The target is a DUF1266 domain-containing protein from Paenibacillus. Its binding site is largely helical, with several tryptophans among polar and charged residues.

Target sequence: MNNLLSSSQLWALAAGDILLHANGFTYANEYAPDEGSCSIDDLKDVLLREWWSIVDEESAYSTLNWLTEEGHRIDFNQLRGILRVMTTKQQDLYIASLQDEYKAINARIVQRYDKLLPESGILAWDLGRAATICYFCAEVGYIPREYAWSYLLNNANQIQQSYRSWTEYGLAYIIGRQFWQKELDDSSTSIHLELIQRQLTDTNCPWSFLPWNSKLKN

The binder is a 121-residue nanobody, numbered sequentially, that starts as: AVQLQASGGGFVQPGGSLRLSCAASGFAVSSSLMGWFRQAPGKEREFVSSIAPNLDRTNYADSVKGRFTISRDNSKNTVYLQMNSLRAEDTATYYCAKGPSDLNFRGYKYWGQGTQVTVSS

A model of the two together, with the target as the first chain:
Amino acid sequence: MNNLLSSSQLWALAAGDILLHANGFTYANEYAPDEGSCSIDDLKDVLLREWWSIVDEESAYSTLNWLTEEGHRIDFNQLRGILRVMTTKQQDLYIASLQDEYKAINARIVQRYDKLLPESGILAWDLGRAATICYFCAEVGYIPREYAWSYLLNNANQIQQSYRSWTEYGLAYIIGRQFWQKELDDSSTSIHLELIQRQLTDTNCPWSFLPWNSKLKN
Amino acid sequence: AVQLQASGGGFVQPGGSLRLSCAASGFAVSSSLMGWFRQAPGKEREFVSSIAPNLDRTNYADSVKGRFTISRDNSKNTVYLQMNSLRAEDTATYYCAKGPSDLNFRGYKYWGQGTQVTVSS
């Protein structure tokens, strides 16, 4: 944390901390990974190119727009709407009728978590990843830093309006990850819960010292 | 357990087409980094194509761009490589591979058995 970030900028980056830390980065430096972390070339060639198909400015903008406008939450929200007009027994019959095993698992995930999530659902999964991907796209030179900060602050405002606390946001992120992975209660869930616990309790982690309701300035 | 079964190889004349299949079990292909690689005799294994886990966006080695197409069918949990305008230099054993299941973005961890593609007149 050697660069002087505003509290709004720090909050906006902190929204991506689950993805950042799960990939072995620390926040000792906003854009330089700690020891044993990926180099800038690895970010460019492996994470952005292979995992996200981001290879230039245009694919960076297209991906960031997809995260903002659509993401994985579209399918989650569709299933949520379907299940909400059913009794529990009707839901069980509907899910049992699904021929696609992985679609049935996703319907079970929605069934389990619908009443534990706010109306924003798993938006945290899409927008949390948007924060980290936007930051990395700027760091490798695919997008201008001015654009990246504008995107990050708008992303942070949408996140802040959609949830009530870092805890609620973090849990919604984990549920979104289960939905993406198509695995209920997988082993990675406990790892992500431990990451969230560390982020909430470690005095060096922004989640522990930035109020959720911090005023976000453009 | 993660299992990958590549198939669809064979003999074809130059200019011909083949479609390779990679049937997967133990994980969802829709949420996985999936790739095709090839290895000719006496050469190192080389990247051919990949399909991203977060978007259905694809990457291709320069040597196959415009000729090969990677795709997936989530209902069959299968990844395909459509190979058109085949050339003698495409002769190789083709492998499908899966990246790690989590946020770790370091390489491909799981590999299928290869399927042989031979392009000769």

All structures and shifts in binding described here are computed predictions, not experimental observations. Each mutant changes the template, meaning the best binder so far, and is compared with it. CDR1, CDR2 and CDR3 are the nanobody's binding loops.

## Mutant 1: position 108

Tyr108 to Trp changes a CDR3 residue that grazes target Glu50. Predicted binding surpasses that of the template, and the change is kept. Trp108 also only grazes Glu50, while binder Ser31 loses a hydrogen bond to target Trp180, so the contacts leave the gain unexplained.

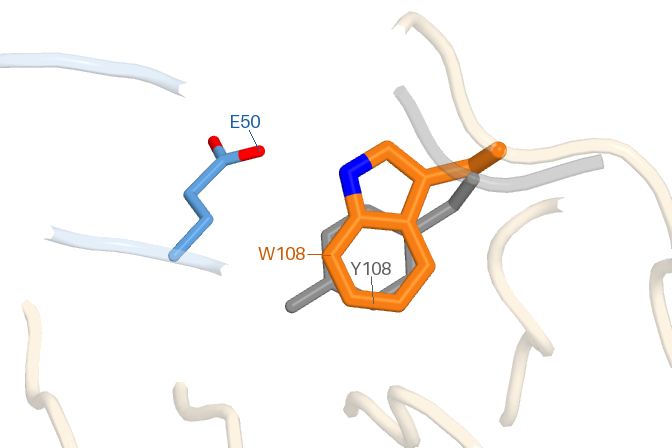
Tyr108 to Trp beside target Glu50, with the old side chain gray, the new one orange and the target blue. The close-ups each come from a single predicted structure, whose polar contacts are dashed; a bond that most other predictions lack is treated as absent in the text.

## Mutant 2: position 53

Pro53 to Gly replaces a CDR2 residue that rests on target Trp51 and hydrogen-bonds through its backbone to target Trp180. Carrying glycine, the binder is predicted to interact far more weakly than the template. No reliable pose emerges. Proline's ring probably both shapes the loop and supplies a snug nonpolar contact.

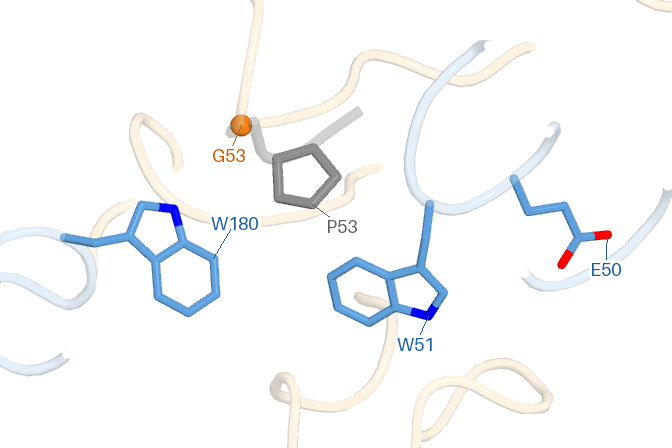
Pro53 to Gly, with target Glu50, Trp51 and Trp180.

## Mutant 3: position 103

Consider Leu103 to Tyr in CDR3, where leucine lies against target Ala22, Ser188, Ile191 and His192. The change greatly worsens modelled binding, and the binder cannot be placed with confidence. The aromatic ring may be too bulky for this patch.

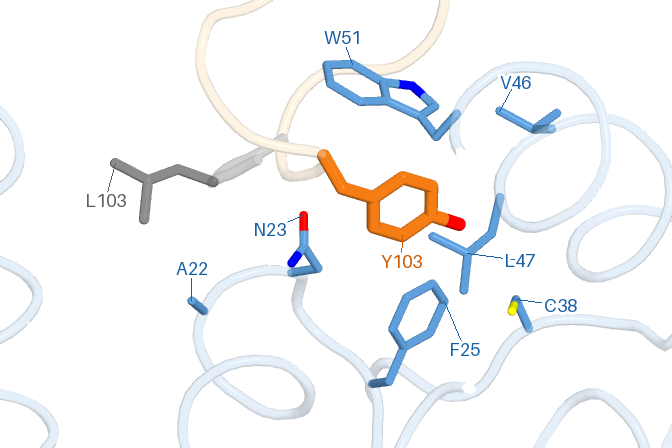
Leu103 to Tyr, overlaid on the template's pose, with target residues including Ala22, Phe25 and Trp51.

## Mutant 4: position 58

Thr58 to Ser removes a methyl group from a CDR2 residue that brushes target Ser53. With serine in place, predicted binding rises sharply, and this mutant becomes the template.

Ser58 makes the same light contact. Binder Asn54 gains a backbone hydrogen bond to target His72, while binder Asp102 loses one to target Asn23. The benefit may be indirect, with an unbranched side chain letting the loop settle differently.

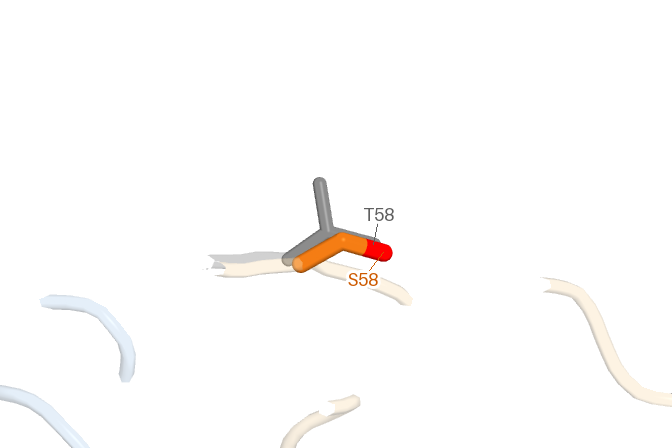
Thr58 to Ser, with no target residue near enough to draw.

## Mutant 5: position 101

Ser101 to Trp enlarges a CDR3 residue that just reaches target Trp51. The computed result is a large loss of binding relative to the template.

The new ring only skims target Trp51, Arg177 and Gln181. Binder Asp102 stops resting on target Trp180, and binder Leu103 trades target Ser188 and Ile191 for Asn23 and Trp51. The bulk seems to disturb its neighbours while adding little itself.

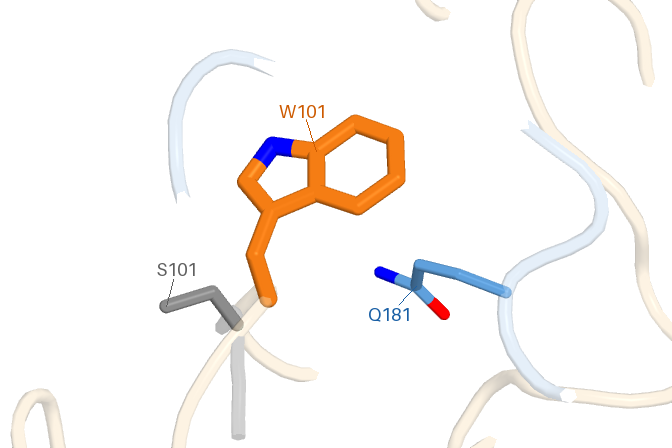
Ser101 to Trp, with target Gln181.

## Mutant 6: positions 28, 31, 55 and 103

This mutant combines Ala28 to Ile and Ser31 to Asn in CDR1, Leu55 to His in CDR2, and Leu103 to Gly. In the template, Ala28 meets target Tyr102 and Lys182, Ser31 hydrogen-bonds to target Trp180, Leu55 lies on target Thr63 and Trp66, and Leu103 covers the patch around target Ile191.

According to the model, these changes greatly decrease binding and leave the pose uncertain. Losing both leucines' nonpolar surfaces is a plausible cause, but no change is isolated.

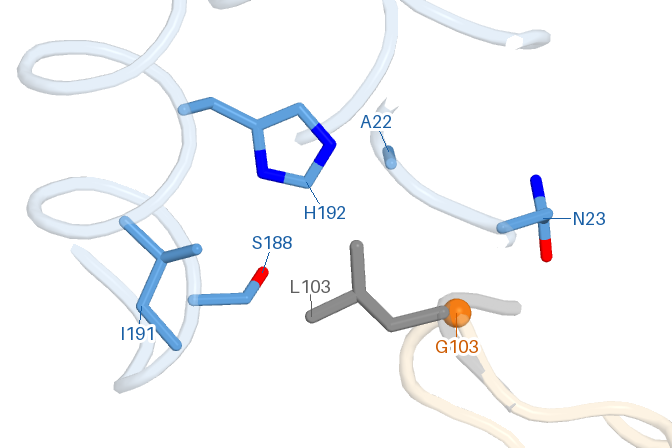
Leu103 to Gly, with target Ala22, Asn23, Ser188, Ile191 and His192.

## Mutant 7: position 59

Asn59 to Tyr replaces a CDR2 amide that hydrogen-bonds to the backbone of target Arg49. Predicted binding trails far behind the template's. Tyrosine leans on target Arg49 and Val55 without making that bond, and binder Asp102 loses its packing against target Trp180. Added surface apparently cannot replace a well-placed polar contact.

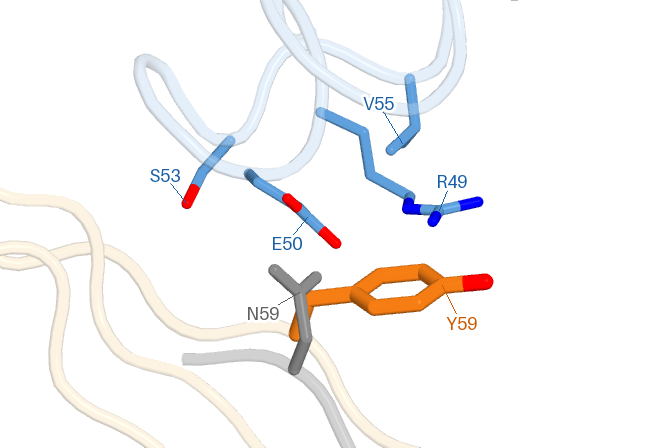
Asn59 to Tyr, with target Arg49, Glu50, Ser53 and Val55.

## Mutant 8: positions 33, 52, 55 and 102

The changes are Leu33 to Gln, Ala52 to Gly, Leu55 to Gly and Asp102 to Thr. Leu33, in CDR1, sits against target Glu50 and Trp51, while Ala52, in CDR2, skims target Glu50 through Ser53. Leu55 meets target Thr63 and Trp66, and Asp102 forms a salt bridge with target Arg177 and rests on target Trp180.

Carrying all four, the binder has a much weaker modelled interaction than the template and no dependable pose. Lost charge, reduced nonpolar surface and a floppier CDR2 could each contribute.

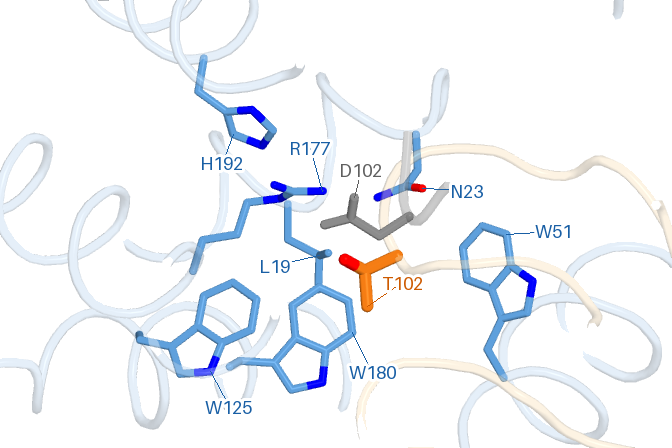
Asp102 to Thr, with target residues including Trp51, Arg177 and Trp180.

## Mutant 9: positions 53, 57, 102 and 103

Consider Pro53 to Val, Arg57 to Asn, Asp102 to Tyr and Leu103 to Ile. Arg57, in CDR2, lies along target Ser53 and hydrogen-bonds to target Ser62 and Thr63. Binder Pro53, Asp102 and Leu103 have contacts that include target Trp51, Arg177 and Ile191, respectively.

The set severely worsens predicted binding, and the new contacts are uncertain. Removing the proline ring and both charges may be responsible, though their effects cannot be separated.

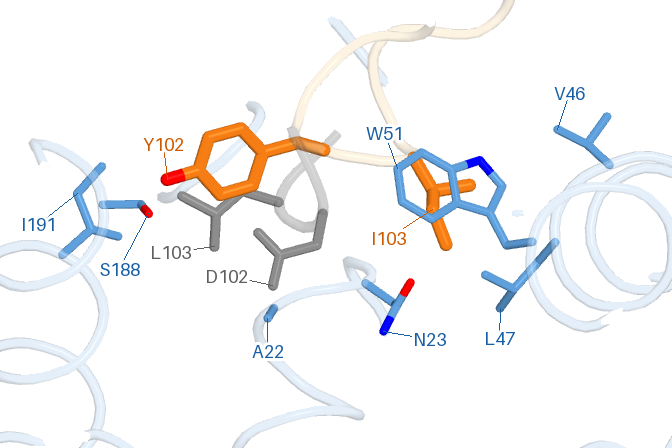
Leu103 to Ile and Asp102 to Tyr, overlaid on the template's pose, with target residues including Ala22, Trp51 and Ile191.

## Mutant 10: position 33

Leu33 to Phe puts a ring where leucine meets target Glu50 and Trp51. With phenylalanine in place, computed binding falls steeply, and no convincing complex forms. Both side chains are nonpolar, so size or shape is the likely problem.

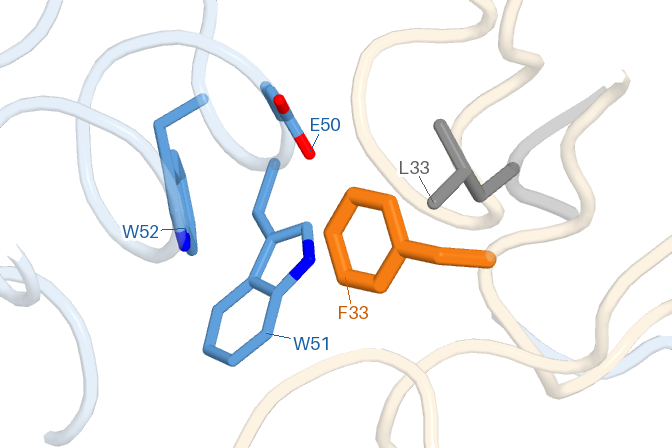
Leu33 to Phe, with target Glu50, Trp51 and Trp52.

## Mutant 11: position 103

Leu103 to Asn brings a similarly sized polar residue to leucine's place against target Ala22, Ser188, Ile191 and His192. The result is a large predicted loss relative to the template.

Asparagine only brushes Ala22 and Ile191. Binder Asp102 and Phe105 also lose their packing against target Trp180 and Leu47, respectively. This patch probably offers an amide little in return for shedding its water.

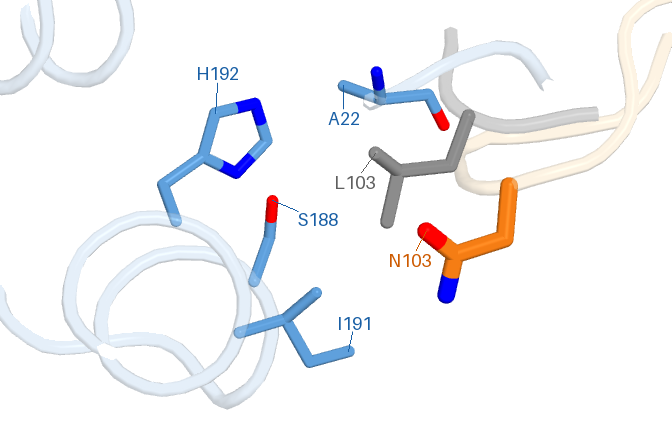
Leu103 to Asn, with target Ala22, Ser188, Ile191 and His192.

## Mutant 12: position 59

Asn59 to Ala removes the amide that bonds to the backbone of target Arg49. According to the model, this greatly decreases binding and leaves no trustworthy pose. Since both small and large replacements fare poorly, the missing hydrogen bond is the likeliest shared cause.

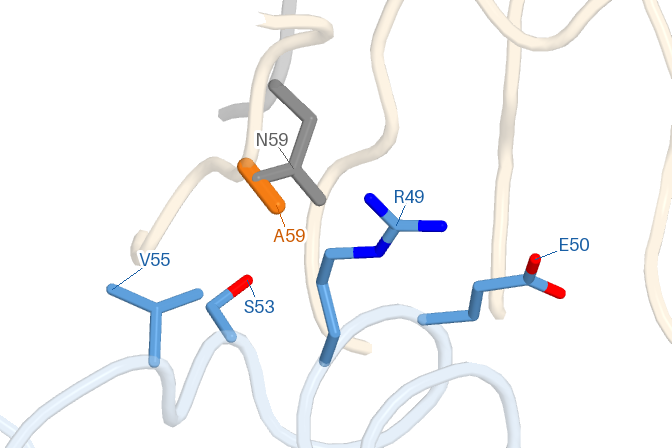
Asn59 to Ala, with target Arg49, Glu50, Ser53 and Val55.

## Mutant 13: positions 28, 54, 55 and 103

This mutant joins Ala28 to Ile, Asn54 to Phe, Leu55 to Ile and Leu103 to Val. Asn54, in CDR2, rests on target Trp52 and hydrogen-bonds with target Trp51, His72 and Arg129. Ala28 touches target Tyr102 and Lys182, Leu55 meets target Thr63 and Trp66, and Leu103 covers the patch around target Ile191.

Predicted binding exceeds the template's, and all four changes carry forward.

Phe54 gives up the Arg129 bond but nestles among target Trp51, Trp52, Trp125 and Trp180, its backbone bonding to Trp51 and His72. Ile28 keeps alanine's partners, Ile55 meets target Trp52 and Trp66, and Val103 retains only target Ile191. CDR1 gains a hydrogen bond to target Gln181 but loses those to target Tyr102 and Lys182. Aromatic packing among the tryptophans is a plausible explanation, although no single change can be credited.

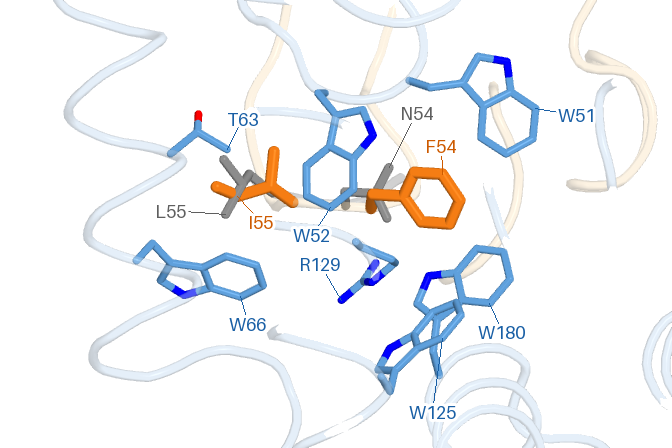
Asn54 to Phe and Leu55 to Ile, with target residues including Trp51, Trp52, Trp66, Trp125 and Trp180.

## Mutant 14: position 54

Phe54 to Pro alters the residue that lies among those tryptophans and bonds through its backbone to target Trp51 and His72. Carrying proline, the binder is expected to hold far more weakly than the template, and its placement is unresolved. Proline lacks both an aromatic ring and a backbone NH, so packing and hydrogen bonding may suffer together.

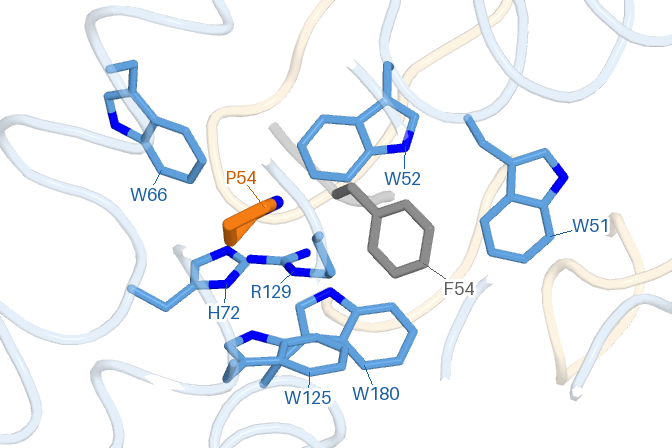
Phe54 to Pro, overlaid on the template's pose, with target residues including Trp51, Trp52, His72 and Trp180.

## Mutant 15: positions 28, 52, 57 and 102

Consider Ile28 to Val, Ala52 to Val, Arg57 to Ala and Asp102 to Ser. Ile28 touches target Tyr102 and Lys182, and Ala52 fits against target Trp51 and Trp52. Arg57 hydrogen-bonds to target Trp52, Ser53 and Thr63, while Asp102 pairs with target Arg177.

Together the changes greatly worsen modelled binding, with no reliable pose. Lost polar contacts or crowding at binder position 52 could be responsible.

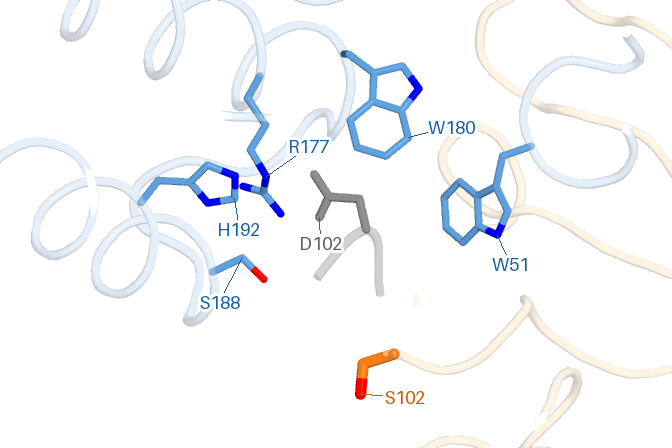
Asp102 to Ser, overlaid on the template's pose, with target residues including Trp51, Arg177 and Trp180.

## What the target wants

The best design overall is mutant 13, predicted to bind far better than the start. It carries Ala28 to Ile, Asn54 to Phe, Leu55 to Ile, Thr58 to Ser, Leu103 to Val and Tyr108 to Trp.

Final sequence: AVQLQASGGGFVQPGGSLRLSCAASGFIVSSSLMGWFRQAPGKEREFVSSIAPFIDRSNYADSVKGRFTISRDNSKNTVYLQMNSLRAEDTATYYCAKGPSDVNFRGWKYWGQGTQVTVSS

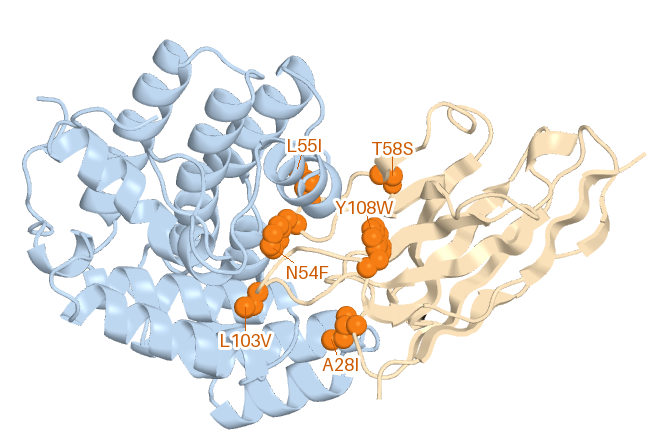
The final complex, with the target pale blue, the binder pale orange and side chains that differ from the start as orange spheres.

The predictions favor a binder that fits closely around target Trp51 and the nearby tryptophans, using Leu33, Pro53, Phe54 and Phe105, with aliphatic side chains at binder positions 55 and 103. Support for Ile28, Phe54, Ile55 and Val103 applies only to the group. Ser58 and Trp108 are each favored individually, and in the final model they hydrogen-bond to target Ser53 and Glu50, respectively.

Among the binder's polar residues, the predictions most clearly favor Asn59, whose amide reaches the target backbone. Arg57 and Asp102 also look worth keeping, though they are changed only in combinations. The changes to avoid, as modelled, are aromatic bulk at binder positions 33, 59, 101 and 103, a polar amide at 103, alanine at 59, glycine at 53 and proline at 54.